Design review of a nanobody against a Helicobacter GP-PDE domain-containing protein

The target is a GP-PDE domain-containing protein from Helicobacter, possibly one domain of it: MLILGHPLIPSPRFIFIKNTDDIHSSTNNDIVYFEAHPKNLELAKYCFENSVNFSVVFLLHKTETDIFFLFNAFKPHYYIFKDIKQAITAQSHATNYLLDSKILFSMDLNDTELWEICAKNQIDGVISKDLILLK

The starting nanobody, numbered sequentially like the target, is: QVQLVESGGGLVQAGGSLRLSCAASGFISLIDVMAWYRQAPGKEREWVAAIKLSDGRTKYADSVKGRFTISRDNAKNTVYLQMNSLKPEDTAVYYCYVPLERPYWGQGTQVTVSA

In silico complex, binder last:
């Protein structure tokens, strides 16, 4: 299971962006991120066409199915979920559809119960909630 | 927009074989995965198999492993499901599926396996 934001494990830097102008502050080893929302589809397309590593973040209480599929064509590096049930559902889809994108659950890395749930459900990874500024 | 058209369903005796086809048309340039689902009467739709068009990787549900084979013909934008050693529990409507910006489904083709 992948672990991002653990103090003893190197991880890429995650950079929040609102538009393409913000990309100029990123490097090849950075991952830009933004909300998984229809307003950001053109931003995702731009990232895909320009080989910019990006991730999309699913905020709590978003629609499960429609939002997940919005970004498939643009192959985000990570799909990041703040809801464990959404992460489990997305992992099942990613596994069954041979997606190259990885599913991450954003959590407190000290939460041992959530660690066990993620491991049992074979979630691709976890990310420290402190790396993802979107709440 | 993507259109999916299934064909090849029918009635077959247990132990027999069928080959399903799904042809994709429309705006297909971003399609990289095609999959088969099935739905038996009174049951939820279940995933059966998928193929990645770019590299040929495949994955199967445990219930069909060793009996079903998914394959592709990229020149025809078509995937196939070869179904061998058919059992009565394989009786279902089989749907082609593309996970792109939204879920795309075909109309379905009926497969009926008699005892």
């Amino acid at each position: 299971m992948l672990i991002l934001g653990h103090p003893l494990i190197p991880s890429p830097r995650f950079i929040f962006i609102k538009n393409t102008d913000d990309i100029h502050s990123s490097t090849n080893n950075d991952i830009v991120y933004f909300e998984a929302h229809p307003k950001n589809l053109e931003l995702a397309k731009y990232c895909f066409e320009n080989s910019v590593n990006f991730s999309v973040v699913f905020l709590l209480h978003k629609t499960e199915t429609d939002i997940f599929f919005l970004f498939n064509a643009f192959k985000p590096h990570y799909y990041i979920f703040k809801d464990i049930k959404q992460a489990i559902t997305a992992q099942s889809h990613a596994t069954n559809y041979l997606l190259d994108s990885k599913i991450l659950f954003s959590m407190d890395l000290n939460d041992t119960e959530l660690w066990e749930i993620c491991a049992k459900n074979q979630i691709d990874g976890v990310i420290s909630k402190d790396l993802i500024l979107l709440k | 927009q993507v259109q999916l058209v299934e064909s090849g369903g029918g009635l077959v005796q247990a132990g027999g074989s069928l080959r399903l086809s799904c042809a994709a048309s429309g705006f297909i340039s971003l399609i990289d995965v095609m999959a088969w689902y099935r739905q038996a009467p009174g049951k939820e739709r279940e995933w059966v198999a998928a193929i990645k068009l770019s590299d040929g990787r495949t994955k199967y549900a445990d219930s069909v492993k060793g009996r079903f084979t998914i394959s592709r013909d990229n020149a025809k934008n078509t995937v196939y499901l070869q179904m061998n050693s058919l059992k009565p529990e394989d009786t279902a409507v089989y749907y082609c599926y593309v996970p792109l910006e939204r879920p795309y489904w075909g109309q379905g083709t009926q497969v009926t396996v008699s005892a």

All structures and binding effects described here are computed predictions, and none has been measured.

Trial 1 makes K52A in CDR2 of the starting design, which serves as the reference until a variant surpasses it. Predicted binding is far weaker. Binder K52 forms a salt bridge with target D100, lies against target L98 and donates a hydrogen bond to the L98 backbone. Alanine has neither the reach nor the charged amine for this work, which probably explains why the variant cannot be placed reliably on the target.

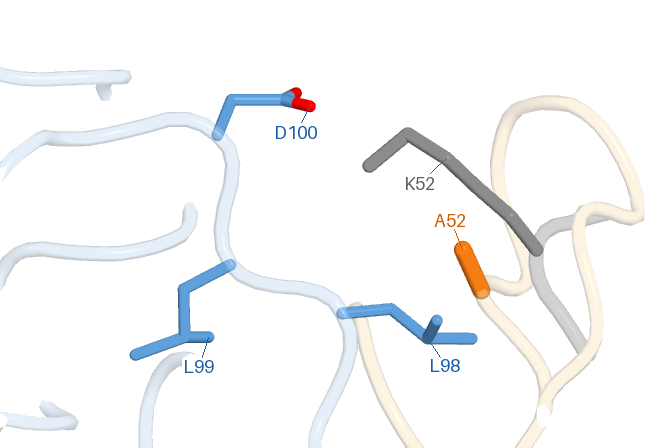
K52A is shown with the old side chain in gray, the new one in orange, and target L98, L99 and D100 in blue. Each close-up shows one of several predicted models, with close polar atoms joined by dashes; a bond that most other predictions lack is treated as absent in the text.

Trial 2 introduces L100Y in CDR3. The substitution is predicted to be tolerated, with no real gain, so the reference stands. Leucine rests against target A73, and tyrosine does the same. The ring and hydroxyl find no additional partner, suggesting that extra size buys little here.

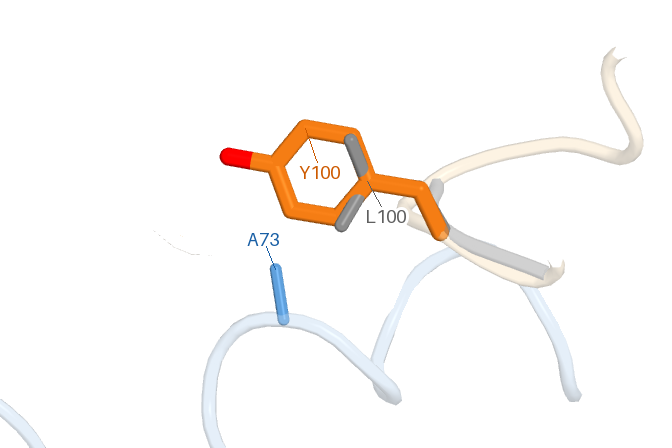
L100Y is shown beside target A73.

In trial 3, CDR2 receives A50W, and the modelled interaction gets much weaker. Binder A50 only grazes target N96 and L98, and the tryptophan variant has no dependable bound arrangement. Light contact need not mean spare room: an indole ring may crowd the target loop that binder W47 and K52 hold by its backbone.

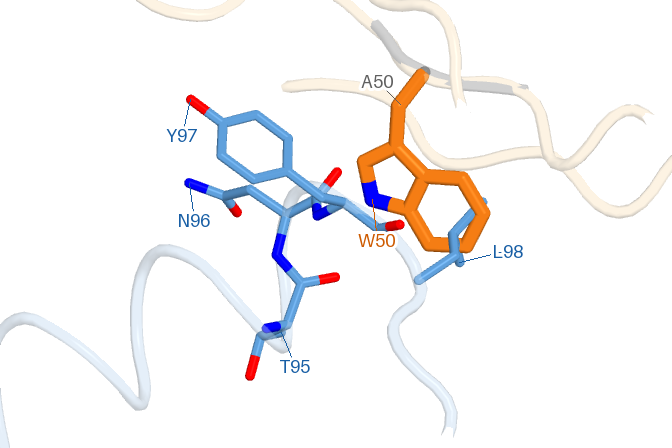
A50W, laid onto the earlier design's pose, is shown with target T95, N96, Y97 and L98.

Trial 4 tests L100D in CDR3, which is inferior by the score. Leucine's contact with target A73 gives way to an uncertain complex. Since tyrosine is accepted here, leucine itself is not required. A likelier problem is the cost of bringing a short, strongly hydrated carboxylate up to a nonpolar part of the target.

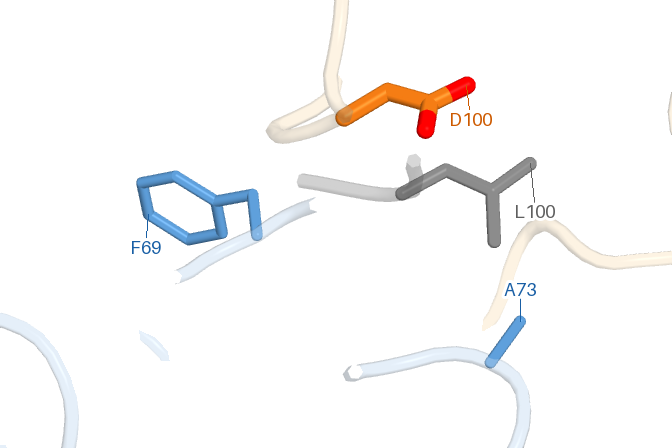
L100D appears with target F69 and A73.

Trial 5 combines V33I in CDR1 with E101G in CDR3. The pair is predicted to be very damaging. In the reference, binder V33 sits against target Y97, while binder E101 brushes target F69 and L70. The variant's placement is too uncertain to read. Isoleucine might fit poorly against the ring, or glycine might loosen CDR3, but their effects cannot be separated.

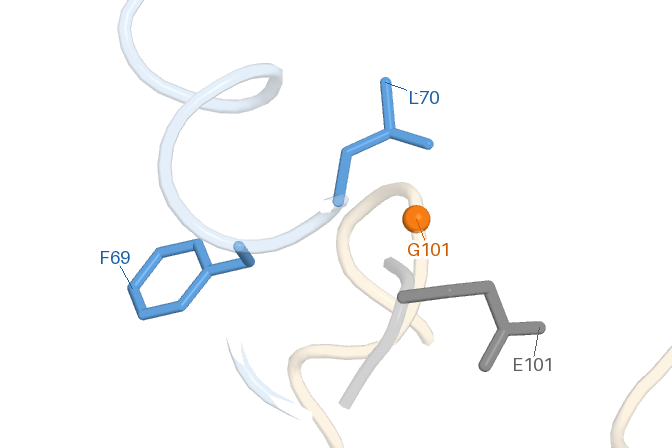
E101G is shown near target F69 and L70.

Trial 6 makes R57V in CDR2, and predicted binding is much weaker. Binder R57 joins K52 in pairing with the carboxylate of target D100. Valine is short and uncharged, and no convincing complex emerges with it. The inference is that K52 alone does not satisfy this acidic spot.

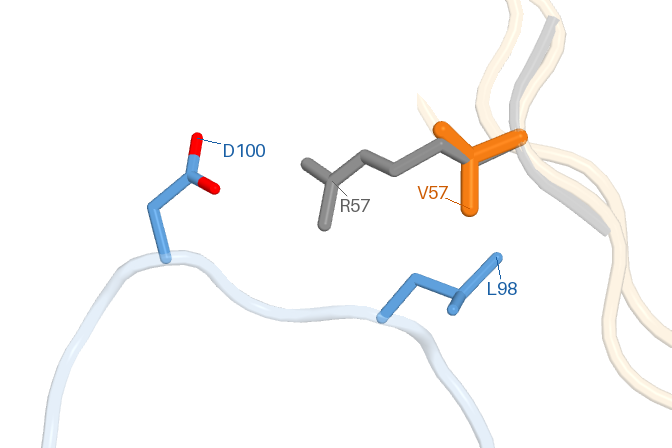
R57V is overlaid on the earlier design's pose, with target L98 and D100.

Trial 7 pairs V33Q in CDR1 with L100Q in CDR3. The result is about level by the score, and neither substitution is carried forward. Binder Q33 keeps the contact with target Y97 and reaches target L99, whereas binder Q100 gives up target A73 and only skims F69 and L70. Elsewhere, binder A35 gains contact with target Y97, binder P99 loses it, and binder K52 loses its hydrogen bond to the target L98 backbone. Gains and losses appear to cancel.

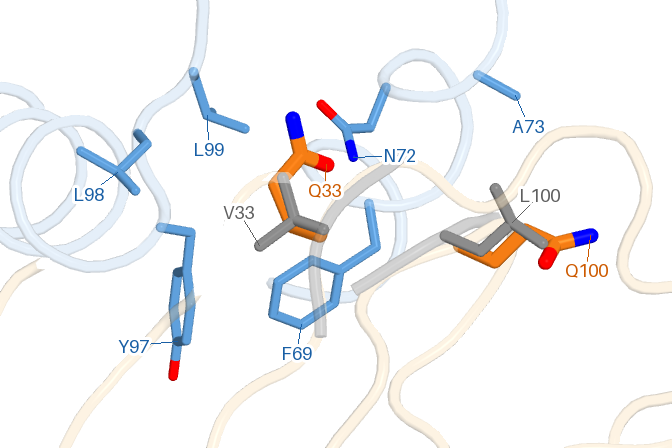
V33Q and L100Q are shown among target F69, N72, A73, Y97, L98 and L99.

Trial 8 places both A50T and R57K in CDR2, and the variant is far inferior by the score. Before the change, binder A50 lies at the edge of contact with target N96 and L98, and binder R57 pairs with target D100. Afterwards, the binding mode is unresolved. Lysine keeps the charge but lacks arginine's reach and flat guanidinium group, while threonine adds a branch close to the target loop. Either could be responsible.

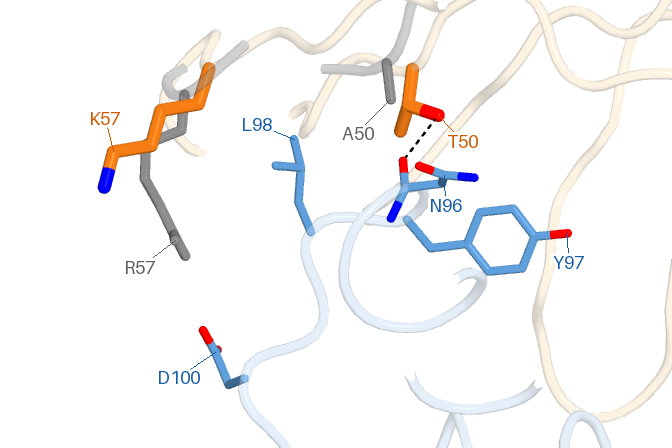
A50T and R57K appear with target N96, Y97, L98 and D100.

With Y97K in the binder's CDR3, trial 9 makes the modelled interaction far weaker. Binder Y97 leans against the target tyrosine that happens to share its number, and the lysine variant finds no trustworthy position. Target Y97 is also surrounded by binder V33, Y37 and P99, so the substitution plausibly replaces one wall of a largely nonpolar pocket with a flexible, charged chain.

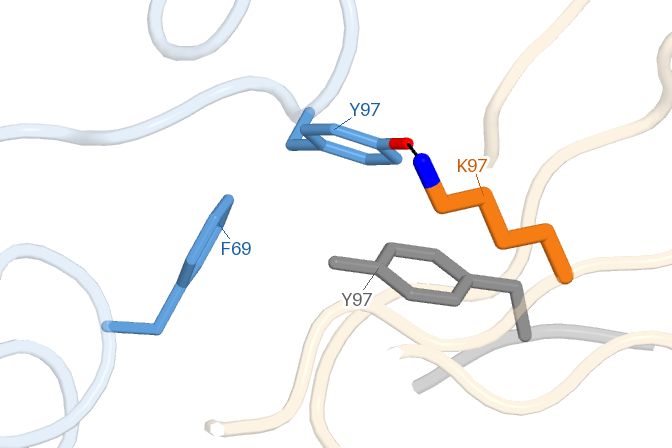
The binder's Y97K is shown with target F69 and Y97.

Trial 10 joins R57K in CDR2 to P103Q in CDR3. Predicted binding is weaker. The reference has the salt bridge from binder R57 to target D100 and a glancing contact from binder P103 to target F69, but the variant's contacts cannot be assigned. Both designs containing R57K fall behind, which casts suspicion on lysine without isolating it. Losing proline's rigidity could also matter.

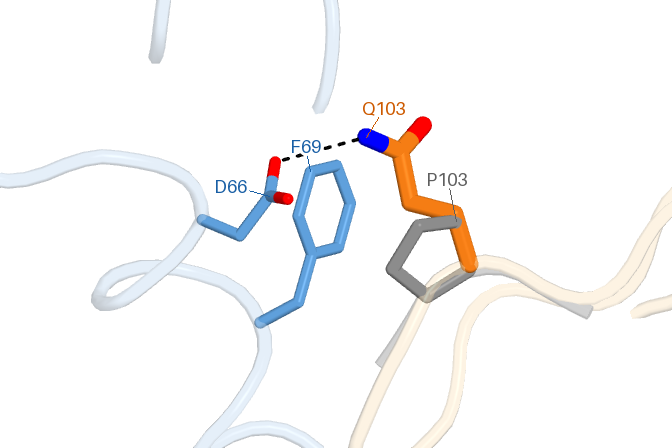
P103Q is shown near target D66 and F69.

Trial 11 makes R102N in CDR3, a substitution predicted to be damaging. Binder R102 has only marginal contact with target F69, and the asparagine variant is not placed with any certainty. The contacts do not explain this result, although an effect on loop shape or overall charge is possible.

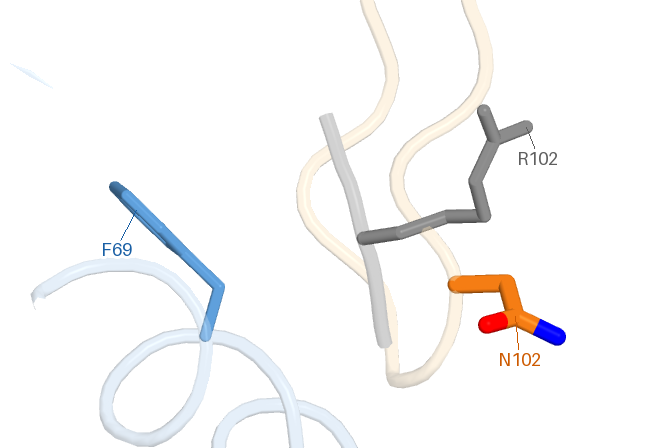
R102N appears beside target F69.

In trial 12, CDR1 takes D32N, and the design is far inferior by the score. Binder D32 forms a salt bridge with target K75 while lying near the like charge of target D100. Asparagine keeps roughly the same shape but removes both attraction and repulsion, and the complex becomes poorly defined. The pairing with K75 seems to be worth much more than relief from the neighbouring acid.

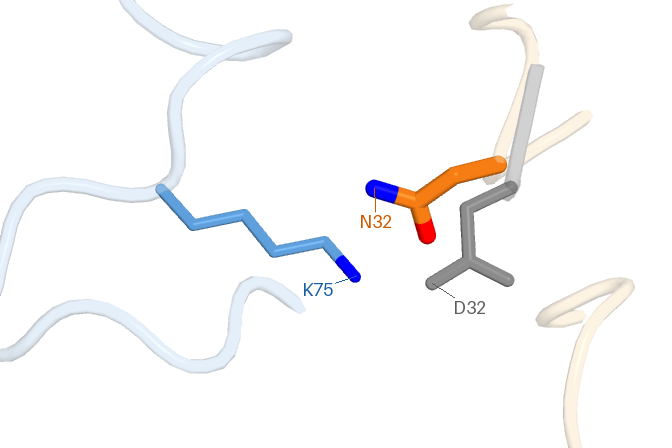
D32N is shown with target K75.

Trial 13 tries R57M in CDR2. The modelled interaction gets much weaker. Methionine preserves a long, flexible side chain but cannot replace arginine's salt bridge to target D100, and no reliable complex is found. Taken with R57V, this suggests that a nonpolar residue will not serve here, whether short or long.

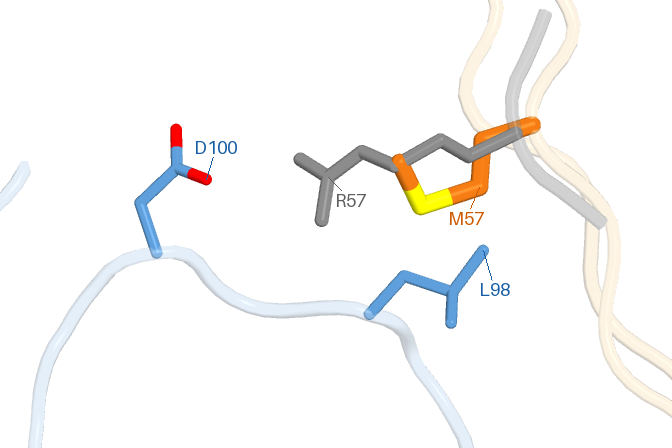
R57M appears with target L98 and D100.

Trial 14 puts L30S and V33L into CDR1, and together they are predicted to be highly damaging. In the reference, binder L30 covers target A73 and binder V33 meets target Y97. The variant has no settled binding geometry. Serine would remove nonpolar surface and leucine would change the fit against the tyrosine, but neither can be blamed individually.

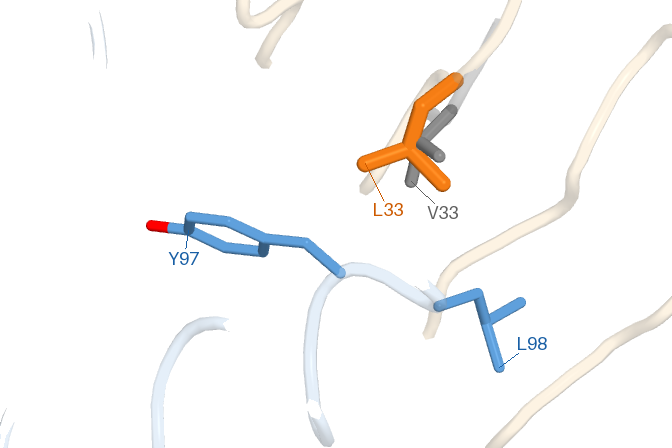
V33L is shown beside target Y97 and L98.

Trial 15 makes V33T in CDR1. Predicted binding is stronger, and this design becomes the reference. Threonine has nearly the shape of valine and keeps the contact with target Y97, while its hydroxyl adds a hydrogen bond to that residue's backbone. The gain probably comes from satisfying a polar group on the target loop without asking for more space.

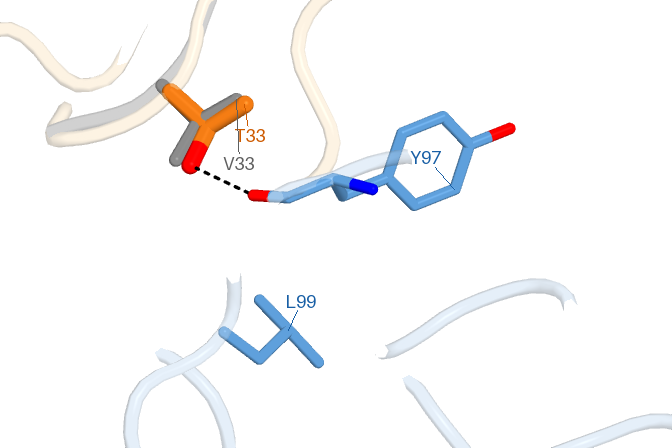
V33T appears with target Y97 and L99.

Trial 16 applies T33Y in CDR1 and L100I in CDR3 to the new reference. The combination is far inferior by the score. Binder T33 touches target Y97 and bonds to its backbone, and binder L100 lies on target A73, whereas the variant cannot be positioned with confidence. Tyrosine is the likelier culprit, since its bulky ring cannot put a hydroxyl where threonine does and position 100 has accepted other neutral residues. The trial does not isolate it, however.

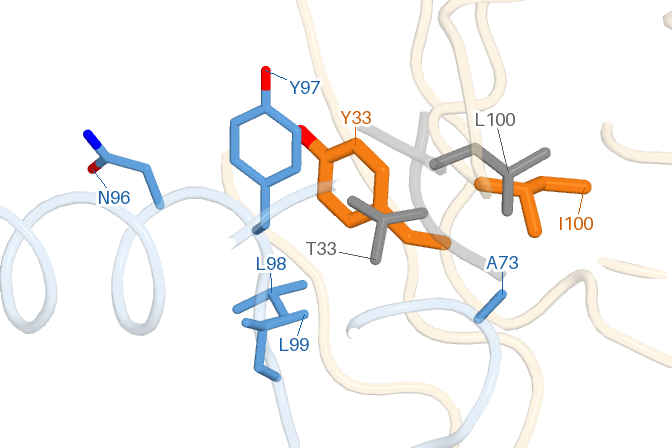
T33Y and L100I are shown with target A73, N96, Y97, L98 and L99.

Trial 17 introduces P99E in CDR3, and the modelled interaction gets stronger, so it joins V33T in the reference. Proline offers nonpolar contact with target F69 and Y97. Glutamate retains both, extends to target H93, forms hydrogen bonds with target N72 and H93, and bonds through its own backbone to target Y97. The carboxylate appears well placed among these polar partners, and replacing proline also frees a backbone NH.

The surroundings adjust as well. The backbone of binder T33 gains a hydrogen bond to target Y97, and binder A50 closes against target L98. Binder Y37 loses its hydrogen bond and packing with target Y97, and binder P103 draws away from target F69. The new polar network seems to outweigh those losses.

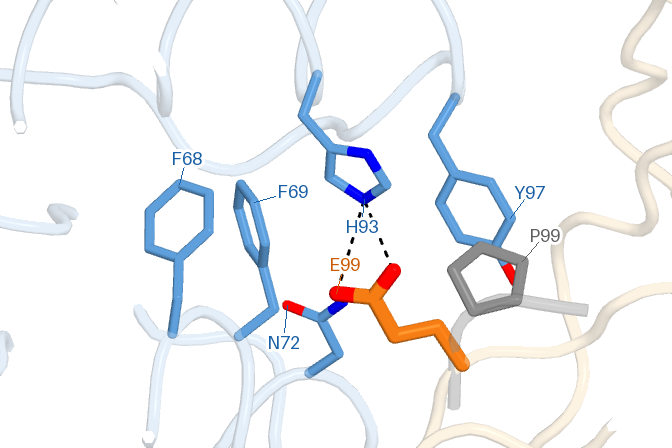
P99E is shown among target F68, F69, N72, H93 and Y97.

Trial 18 combines L100R and E101F in CDR3. The pair is predicted to be advantageous, and both are carried forward. Binder R100 gives up leucine's contact with target A73 and finds no lasting partner. Binder F101 settles against target L70, A73 and F74, where glutamate only grazes L70. Binder Y97 also gains contact with target H93, and binder P103 returns to target F69. Covering a hydrophobic helix surface with an aromatic ring is a plausible source of the gain, but neither substitution is tested alone.

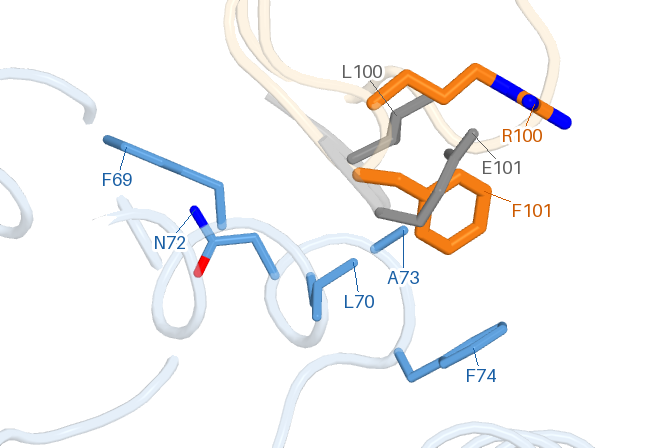
L100R and E101F appear with target F69, L70, N72, A73 and F74.

The best design overall carries V33T, P99E, L100R and E101F. It is far superior to the start by the score, and its interface is predicted with confidence.

Its sequence is: QVQLVESGGGLVQAGGSLRLSCAASGFISLIDTMAWYRQAPGKEREWVAAIKLSDGRTKYADSVKGRFTISRDNAKNTVYLQMNSLKPEDTAVYYCYVERFRPYWGQGTQVTVSA

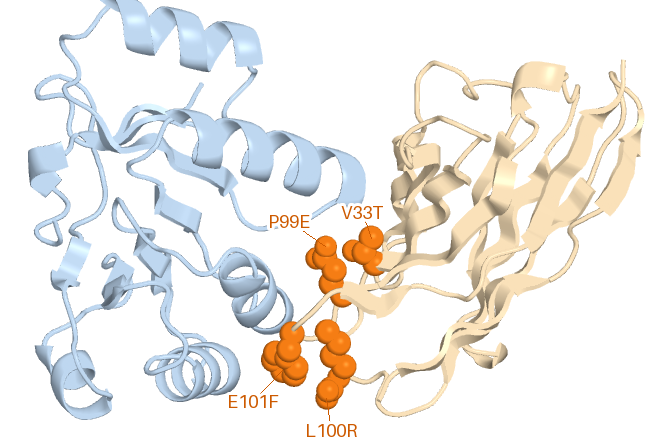
The whole final complex is shown with the target in pale blue, the binder in pale orange and the side chains that differ from the start as orange spheres.

The predictions favor a binder that surrounds target Y97 and hydrogen-bonds to the backbone of target N96, Y97 and L98. In the binder, that means a compact hydroxyl-bearing residue at 33, an aromatic ring at 97, a small residue at 50 and a glutamate at 99 that can reach target N72 and H93. Framework W47 and K59 also meet this stretch, although neither is varied. Charge pairing appears just as important, with binder K52 and R57 facing target D100 and binder D32 facing target K75. On the target's helical surface, the favored design lays binder F101 across L70, A73 and F74, binder L30 against F48 and A73, and binder P103 against F69. Binder position 100 is comparatively permissive.

The predictions argue against removing the charge at binder positions 32, 52 or 57, and against tryptophan at 50, lysine at 97, aspartate at 100 or asparagine at 102. Lysine at 57 and larger hydrophobic residues at 33 also deserve caution, though they appear only in paired substitutions. The favored course is to keep the salt bridges intact while adding hydrogen bonds around target Y97 and nonpolar cover over the neighbouring helix.